The target is Mettl21d protein from Neoptera: MESGIFTRIFEVETREKSLTLYQQQVGDVSCVVWDAALVLAKYLDHLCQVEGFGDKWLEEKKVLELGAGTGCVGMTAACLGAHVVMTDLESTMPILRKNISMNEEQWRDSGTARAEVLDWESNLDLDFSPDIVLLADCVYYQKSIHPLLNTLEHLCRSSPTTLAILCQEERDTPGQIPVWKEFLVNLMSKFHLEYIPLEKQHPRYSCEDIHLIHLKPLDP

The starting binder is a nanobody (VHH): EVQLVESGGGLVQPGGSLRLSCAASGFTFSHYALSWVRQAPGKGLEWVATIRSKLSLTDYVDSVKGRFTISRDNAKKSLYLQMNSLRAEDTAVYYCAASLGGHFIPDLDDYYRGQGTLVTVSS

This is the structural model for those sequences.
Amino acid sequence: MESGIFTRIFEVETREKSLTLYQQQVGDVSCVVWDAALVLAKYLDHLCQVEGFGDKWLEEKKVLELGAGTGCVGMTAACLGAHVVMTDLESTMPILRKNISMNEEQWRDSGTARAEVLDWESNLDLDFSPDIVLLADCVYYQKSIHPLLNTLEHLCRSSPTTLAILCQEERDTPGQIPVWKEFLVNLMSKFHLEYIPLEKQHPRYSCEDIHLIHLKPLDP
Amino acid sequence: EVQLVESGGGLVQPGGSLRLSCAASGFTFSHYALSWVRQAPGKGLEWVATIRSKLSLTDYVDSVKGRFTISRDNAKKSLYLQMNSLRAEDTAVYYCAASLGGHFIPDLDDYYRGQGTLVTVSS
Repeated sequence: MESGIFTRIFEVETREKSLTLYQQQVGDVSCVVWDAALVLAKYLDHLCQVEGFGDKWLEEKKVLELGAGTGCVGMTAACLGAHVVMTDLESTMPILRKNISMNEEQWRDSGTARAEVLDWESNLDLDFSPDIVLLADCVYYQKSIHPLLNTLEHLCRSSPTTLAILCQEERDTPGQIPVWKEFLVNLMSKFHLEYIPLEKQHPRYSCEDIHLIHLKPLDP
Repeated sequence: EVQLVESGGGLVQPGGSLRLSCAASGFTFSHYALSWVRQAPGKGLEWVATIRSKLSLTDYVDSVKGRFTISRDNAKKSLYLQMNSLRAEDTAVYYCAASLGGHFIPDLDDYYRGQGTLVTVSS
């Protein structure tokens, strides 16, 4: 079996830390880092420089990431001082755990990170009430829309102060347009959506077709 | 109708350079990640480089880093590969590919690929 592993250096600018993101060109979509993950990770770091958030805005926060893939977003949060649980399917664990292991020194003195298997179609059984829920590019398969929404709603209603931050690339292919539209309609029926404008995002890692959205559940 | 047409291949000596081009039509070019893949004689497909649709970021297979440069011109609907310091092992048919999302994933059967252009590196 030939190694198809390649790497990308990712800078956590406010901490002067570098992550080496290990990726693989075969198999599952979760084996490569997607643009939405880069946008979200840069956004978390960027917020350290924004009035109202501040340099320590993620310090000591309990963070749960859905669909972590290679772990770019969750590892960035750990570098920023968070206690992070990165979740994905069993099949993703080899690449996700490799990335965590290879980069652990970058957050050892500031935050924590671990990987856990979470299937959105299973009962959620995490003994975990997050302060922040993160998801990047999780909306891809039509069959996953409702399991993802149920998981997201369960997590965000576990505490009245839980904030979810969603980052999603809007793709204009025929197969993806209806998936995103169906997800968005259902999301709006359950959550307040605050779209983050480009001028409030990272100046280079931002794009009109990649949405950053803050989510809070609608009042019962 | 989708078309991807590669050009610029040829015979070149080791250490030489070539510039490959790919002209695209039939889809919204700026919304796709674009890749070069190659197939050496008797071998399977090998991914070479990708340029992303949204952030214009690039990735390369290790064997070509520092020697090859991928670029795109969305106005001309064209993808390019500048190949410098060519080696005999770079001999292959080079294909242009366009794919969903931000990267090429060959196992997902959701990409377009051209007919290829032959690059031969020999003394």

The site combines target strand residues Phe6, Arg8 and Glu169, a helix bearing Asp35, Leu38 and Val39, and loops carrying Trp34, Asp172 and Asp209. Numbering is sequential along each chain, not by antibody convention. All structures and outcomes here are computed predictions, plausible but untested by measurement.

With Thr28Ile/Phe104Leu, the binder is expected to bind about as tightly as the start, which remains the incumbent, or best design so far. Binder position 28, in CDR1, makes no lasting contact with either side chain. In CDR3, position 104 loses its backbone hydrogen bond to target Gln25, apparently at little cost.

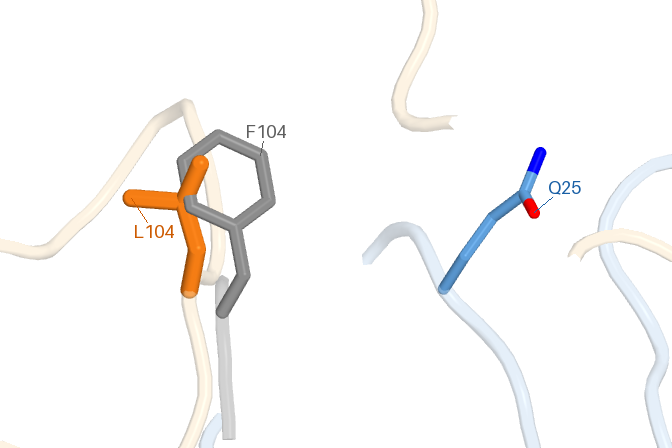
Phe104Leu beside target Gln25, with the old side chain gray, the new one orange and target residues blue. Each close-up shows one of several predicted models, with close polar atoms joined by dashes; a bond that most other predictions lack is treated as absent in the text.

Under Ser53Arg/Asp59Gln, predicted affinity falls steeply. In the incumbent's CDR2, Ser53 grazes target Glu169, while Asp59 rests on target Phe6 and forms a salt bridge with Arg8. The mutant cannot be placed reliably, so lost charge pairing and crowding by arginine are only possible causes.

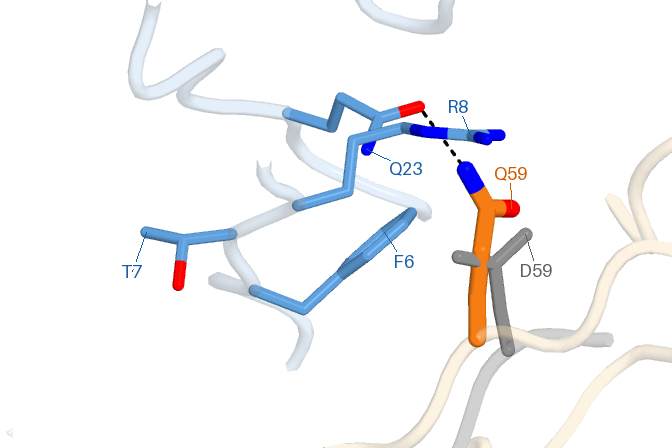
Asp59Gln with target Phe6, Thr7, Arg8 and Gln23.

Leu57Thr/Gly102Pro registers a rise in predicted affinity and becomes the incumbent. CDR2 position 57 trades packing against target Arg8 for a hydrogen bond to Asp35. In CDR3, proline lies against target Trp34, which glycine only brushed. The new hydroxyl, a stiffer and better-packed loop, or both may account for the gain.

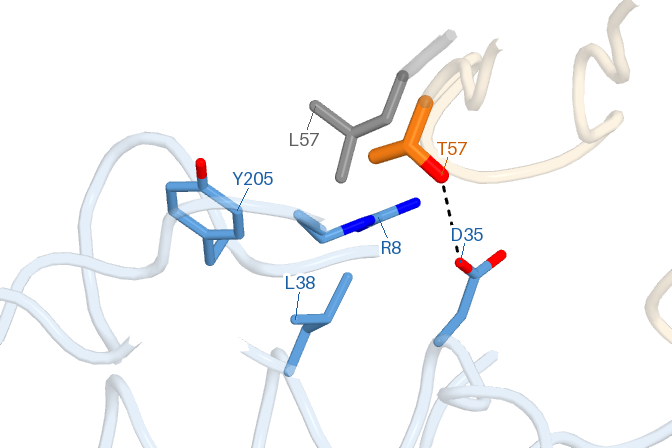
Leu57Thr with target Arg8, Asp35, Leu38 and Tyr205.

With His31Ser/Lys54Arg, binding is expected to stay about as tight, and the incumbent stands. Serine in CDR1 still hydrogen-bonds to target Asp172 but gives up histidine's packing. Arginine in CDR2 keeps the salt bridge to target Asp209, adds another to Glu169 and bonds to the Glu170 backbone, without net benefit.

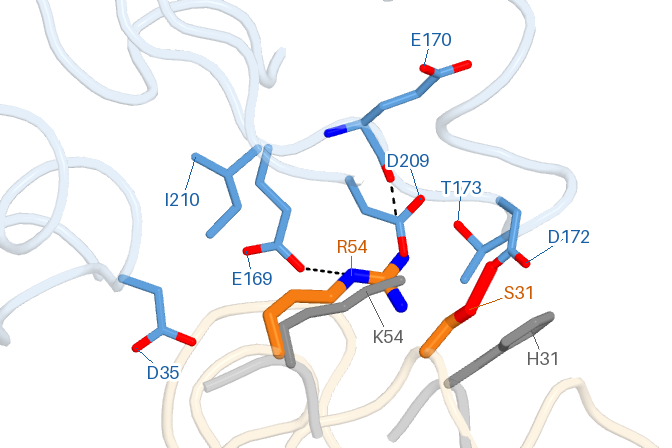
His31Ser/Lys54Arg with target Glu169, Glu170, Asp172 and Asp209.

Under Leu55His/Pro102Arg, modelled affinity drops sharply, and no dependable binding arrangement emerges. The incumbent's CDR2 Leu55 sits against target Asp35 and Ile210, and its Pro102 against target Trp34. Polar replacements may suit these partly hydrophobic surfaces poorly, though their effects cannot be separated.

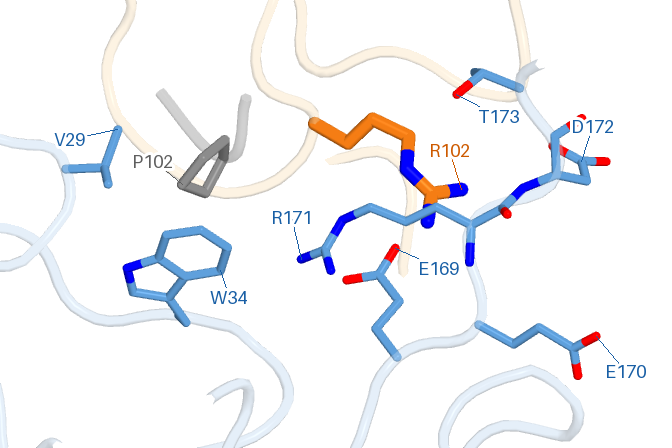
Pro102Arg laid onto the incumbent's pose, with target Val29, Trp34 and Glu169 to Thr173.

Phe104Tyr/Asp107Gly registers as level in predicted affinity and is not retained. CDR3 position 104 exchanges its backbone bond to target Gln25 for a glancing contact, and position 107 loses a marginal approach to target Val26 and Gly27. Both positions appear peripheral.

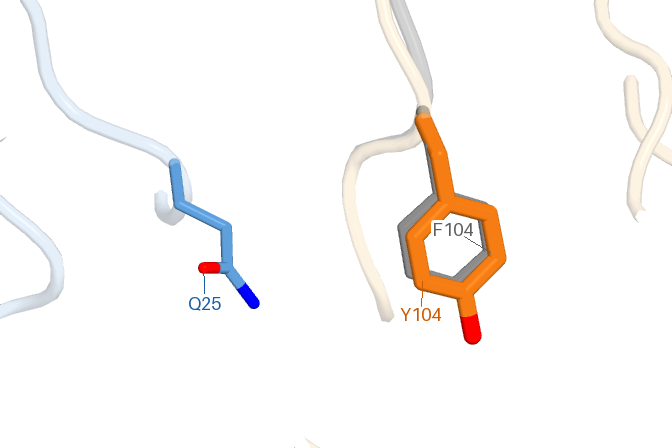
Phe104Tyr beside target Gln25.

With His31Ser/Arg52Ser, the binder is expected to bind far more tightly, and this mutant becomes the incumbent. CDR2 Arg52 formed a salt bridge with target Asp35 and bonded to the Val33 backbone, but lay near the target's positive Arg8. Serine hydrogen-bonds to Asp35 without that bulk or repulsion. Binder Ser31 and Thr28 now bond to the target's Asp172 backbone, and binder Ser53 to target Glu169. The earlier neutral mutant containing His31Ser points toward position 52 as the cause, although neither change is tested alone.

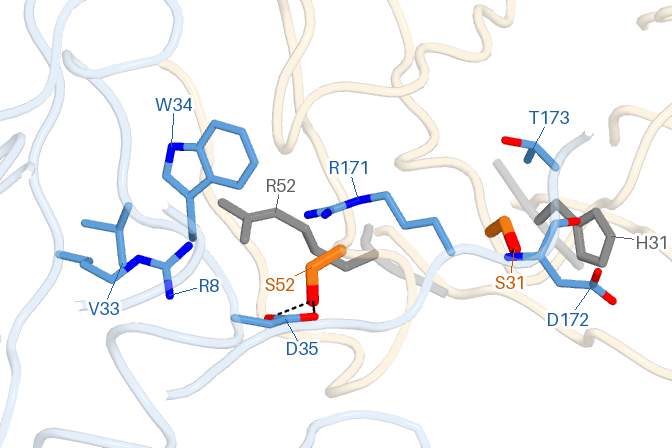
His31Ser/Arg52Ser with target Arg8, Val33, Asp35 and Asp172.

Under Ser99Gln/Gly101Leu, computed affinity holds steady, and the incumbent stays. In CDR3, previously unengaged position 99 reaches target Trp34, while position 101 swaps a backbone bond to target Tyr140 for packing against Tyr140 and Tyr141. The binder shifts, and its His103 and Ile105 lose hydrophobic contacts, perhaps cancelling the gains.

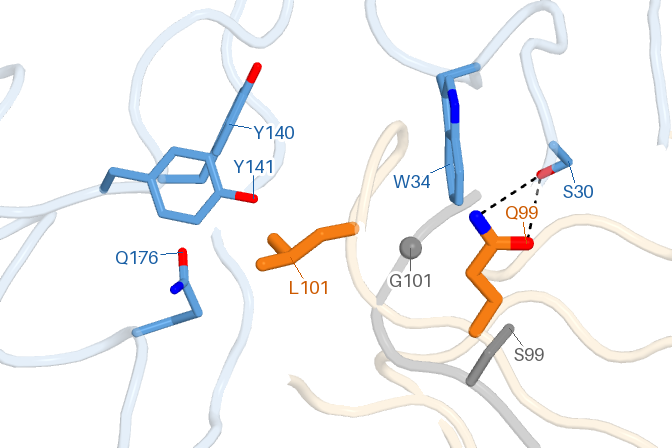
Ser99Gln/Gly101Leu with target Trp34, Tyr140 and Tyr141.

Pro102Ile/Ile105His registers a fall in predicted affinity and is set aside. Isoleucine at 102 keeps proline's contacts with target Val32 and Trp34 and adds Val33. Further along CDR3, histidine leaves target Val29 and bonds to the Gly27 backbone. Losing proline's rigidity or the hydrophobic contact at 105 may outweigh these additions.

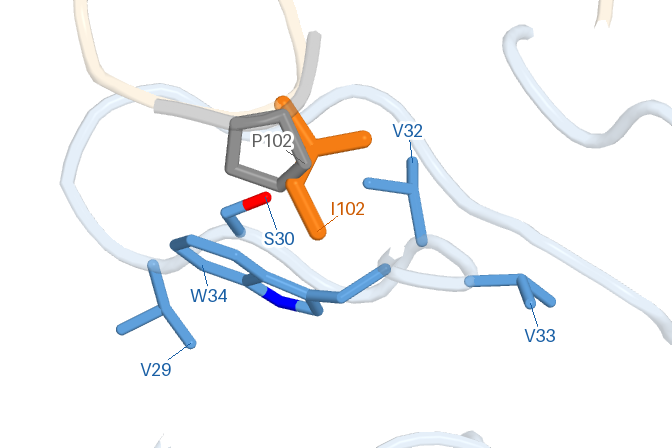
Pro102Ile with target Val29, Val32, Val33 and Trp34.

With Ser52Arg/Asp59Glu, the binder is expected to bind far less tightly. Glutamate preserves aspartate's contacts with target Phe6, Arg8 and Gln23. Arginine regains its salt bridge to target Asp35 but again approaches Arg8, and CDR1 loses its hold on target Asp172. This supports a preference for a small, neutral residue at 52, though the longer glutamate may contribute.

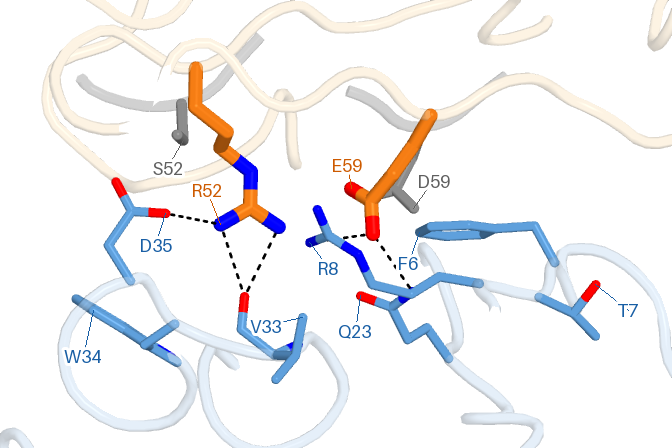
Ser52Arg/Asp59Glu with target Phe6, Arg8, Gln23 and Asp35.

Under Lys54Arg/Gly101Leu, predicted affinity is essentially unchanged, and neither change is kept. Arginine adds a salt bridge to target Asp209 alongside the existing one to Glu169, and leucine lies against target Val29 and Tyr140. The binder's lost hydrogen bonds to target Tyr140 and the Asp172 backbone may offset this.

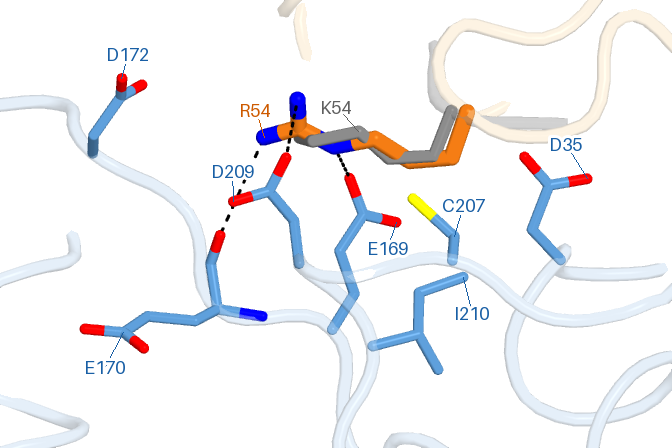
Lys54Arg with target Glu169, Glu170, Cys207, Asp209 and Ile210.

Ser52His/Leu55Phe registers a large fall in predicted affinity. Histidine hydrogen-bonds to target Arg8 instead of Asp35. Phenylalanine reaches target Tyr205 and Ser206 but loses Leu38 and the backbone bond to Asp35. CDR1 contacts with target Asp172 also diminish, suggesting that added bulk in CDR2 unseats the binder.

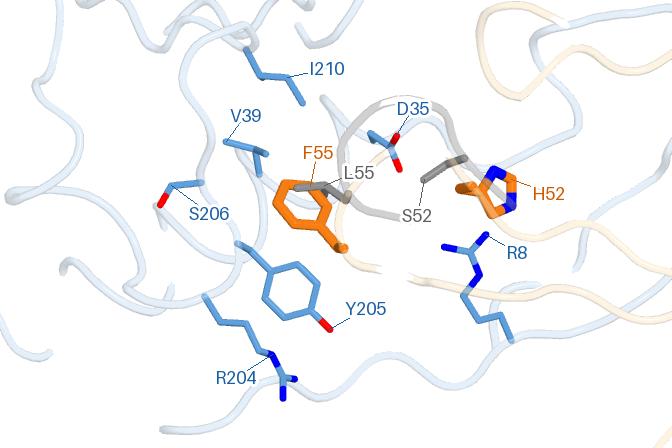
Ser52His/Leu55Phe with target Arg8, Asp35, Val39 and Tyr205.

With Ser31Arg/Tyr32Leu, the binder is expected to bind less tightly. Arginine forms a salt bridge with target Asp172, but binder positions 28 and 31 lose their bonds to its backbone, and leucine lacks tyrosine's contact with target Thr173. The charge pair seemingly cannot replace the incumbent's CDR1 fit.

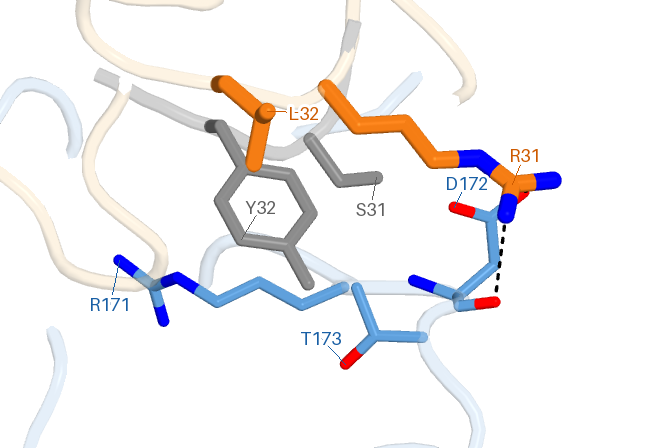
Ser31Arg/Tyr32Leu with target Arg171, Asp172 and Thr173.

Under Leu55Lys/Leu100Ile, modelled affinity falls greatly, and the mutant's placement is uncertain. The incumbent's Leu55 nestles against target Asp35, Leu38, Val39 and Ile210, whereas its CDR3 Leu100 only skims target Tyr140, Arg171 and Thr173. Introducing charge into a largely hydrophobic patch is a plausible, unisolated cause.

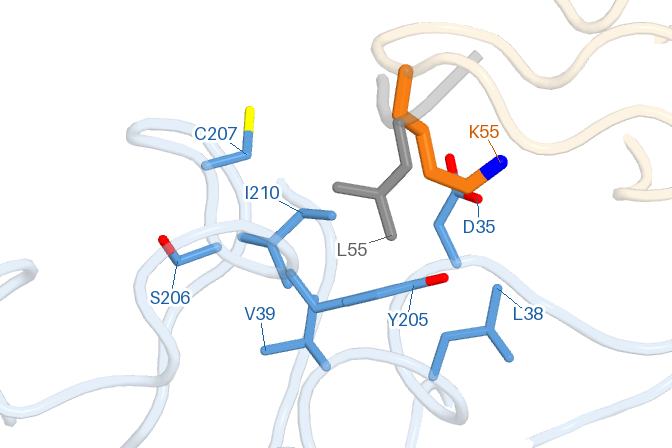
Leu55Lys laid onto the incumbent's pose, with target Asp35, Leu38, Val39 and Ile210.

The best design overall, predicted to bind far more tightly than the start through a confidently modelled interface, carries His31Ser/Arg52Ser/Leu57Thr/Gly102Pro: EVQLVESGGGLVQPGGSLRLSCAASGFTFSSYALSWVRQAPGKGLEWVATISSKLSTTDYVDSVKGRFTISRDNAKKSLYLQMNSLRAEDTAVYYCAASLGPHFIPDLDDYYRGQGTLVTVSS

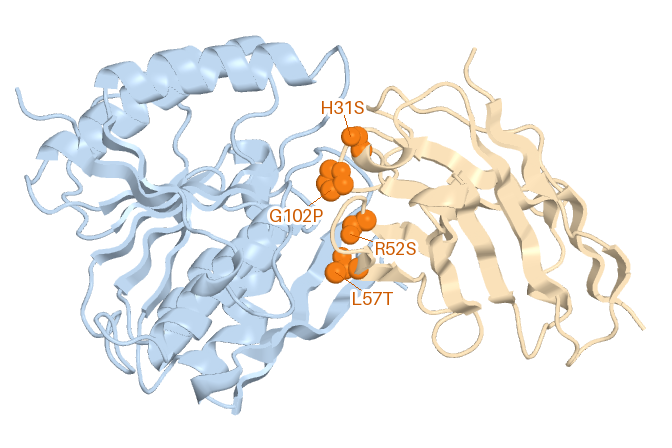
The final complex, with the target pale blue, the binder pale orange and side chains differing from the start as orange spheres.

The predictions favor a binder centred on CDR2, with small hydroxyl residues facing the target's opposite charges: in the final design, Ser52 bonds to target Asp35 and Thr57 to target Arg8. Around these, they favor leucine at 55 against target Leu38, Val39 and Ile210, a long basic residue at 54 near target Glu169 and Asp209, and aspartate at 59 for target Arg8. In CDR1, Thr28, Ser31 and Tyr32 hold target Asp172 and Thr173, while the nonpolar Pro102 and Ile105 of CDR3 cover target Val29, Val32 and Trp34.

Because the changes come in pairs, the cautions are inferences. The predictions disfavor bulk or positive charge at binder position 52, polar or aromatic replacements at 55, and loss of the acid at 59 or the proline at 102. Extra salt bridges or packing bring no predicted gain in mutants that give up established contacts in CDR1 or CDR3.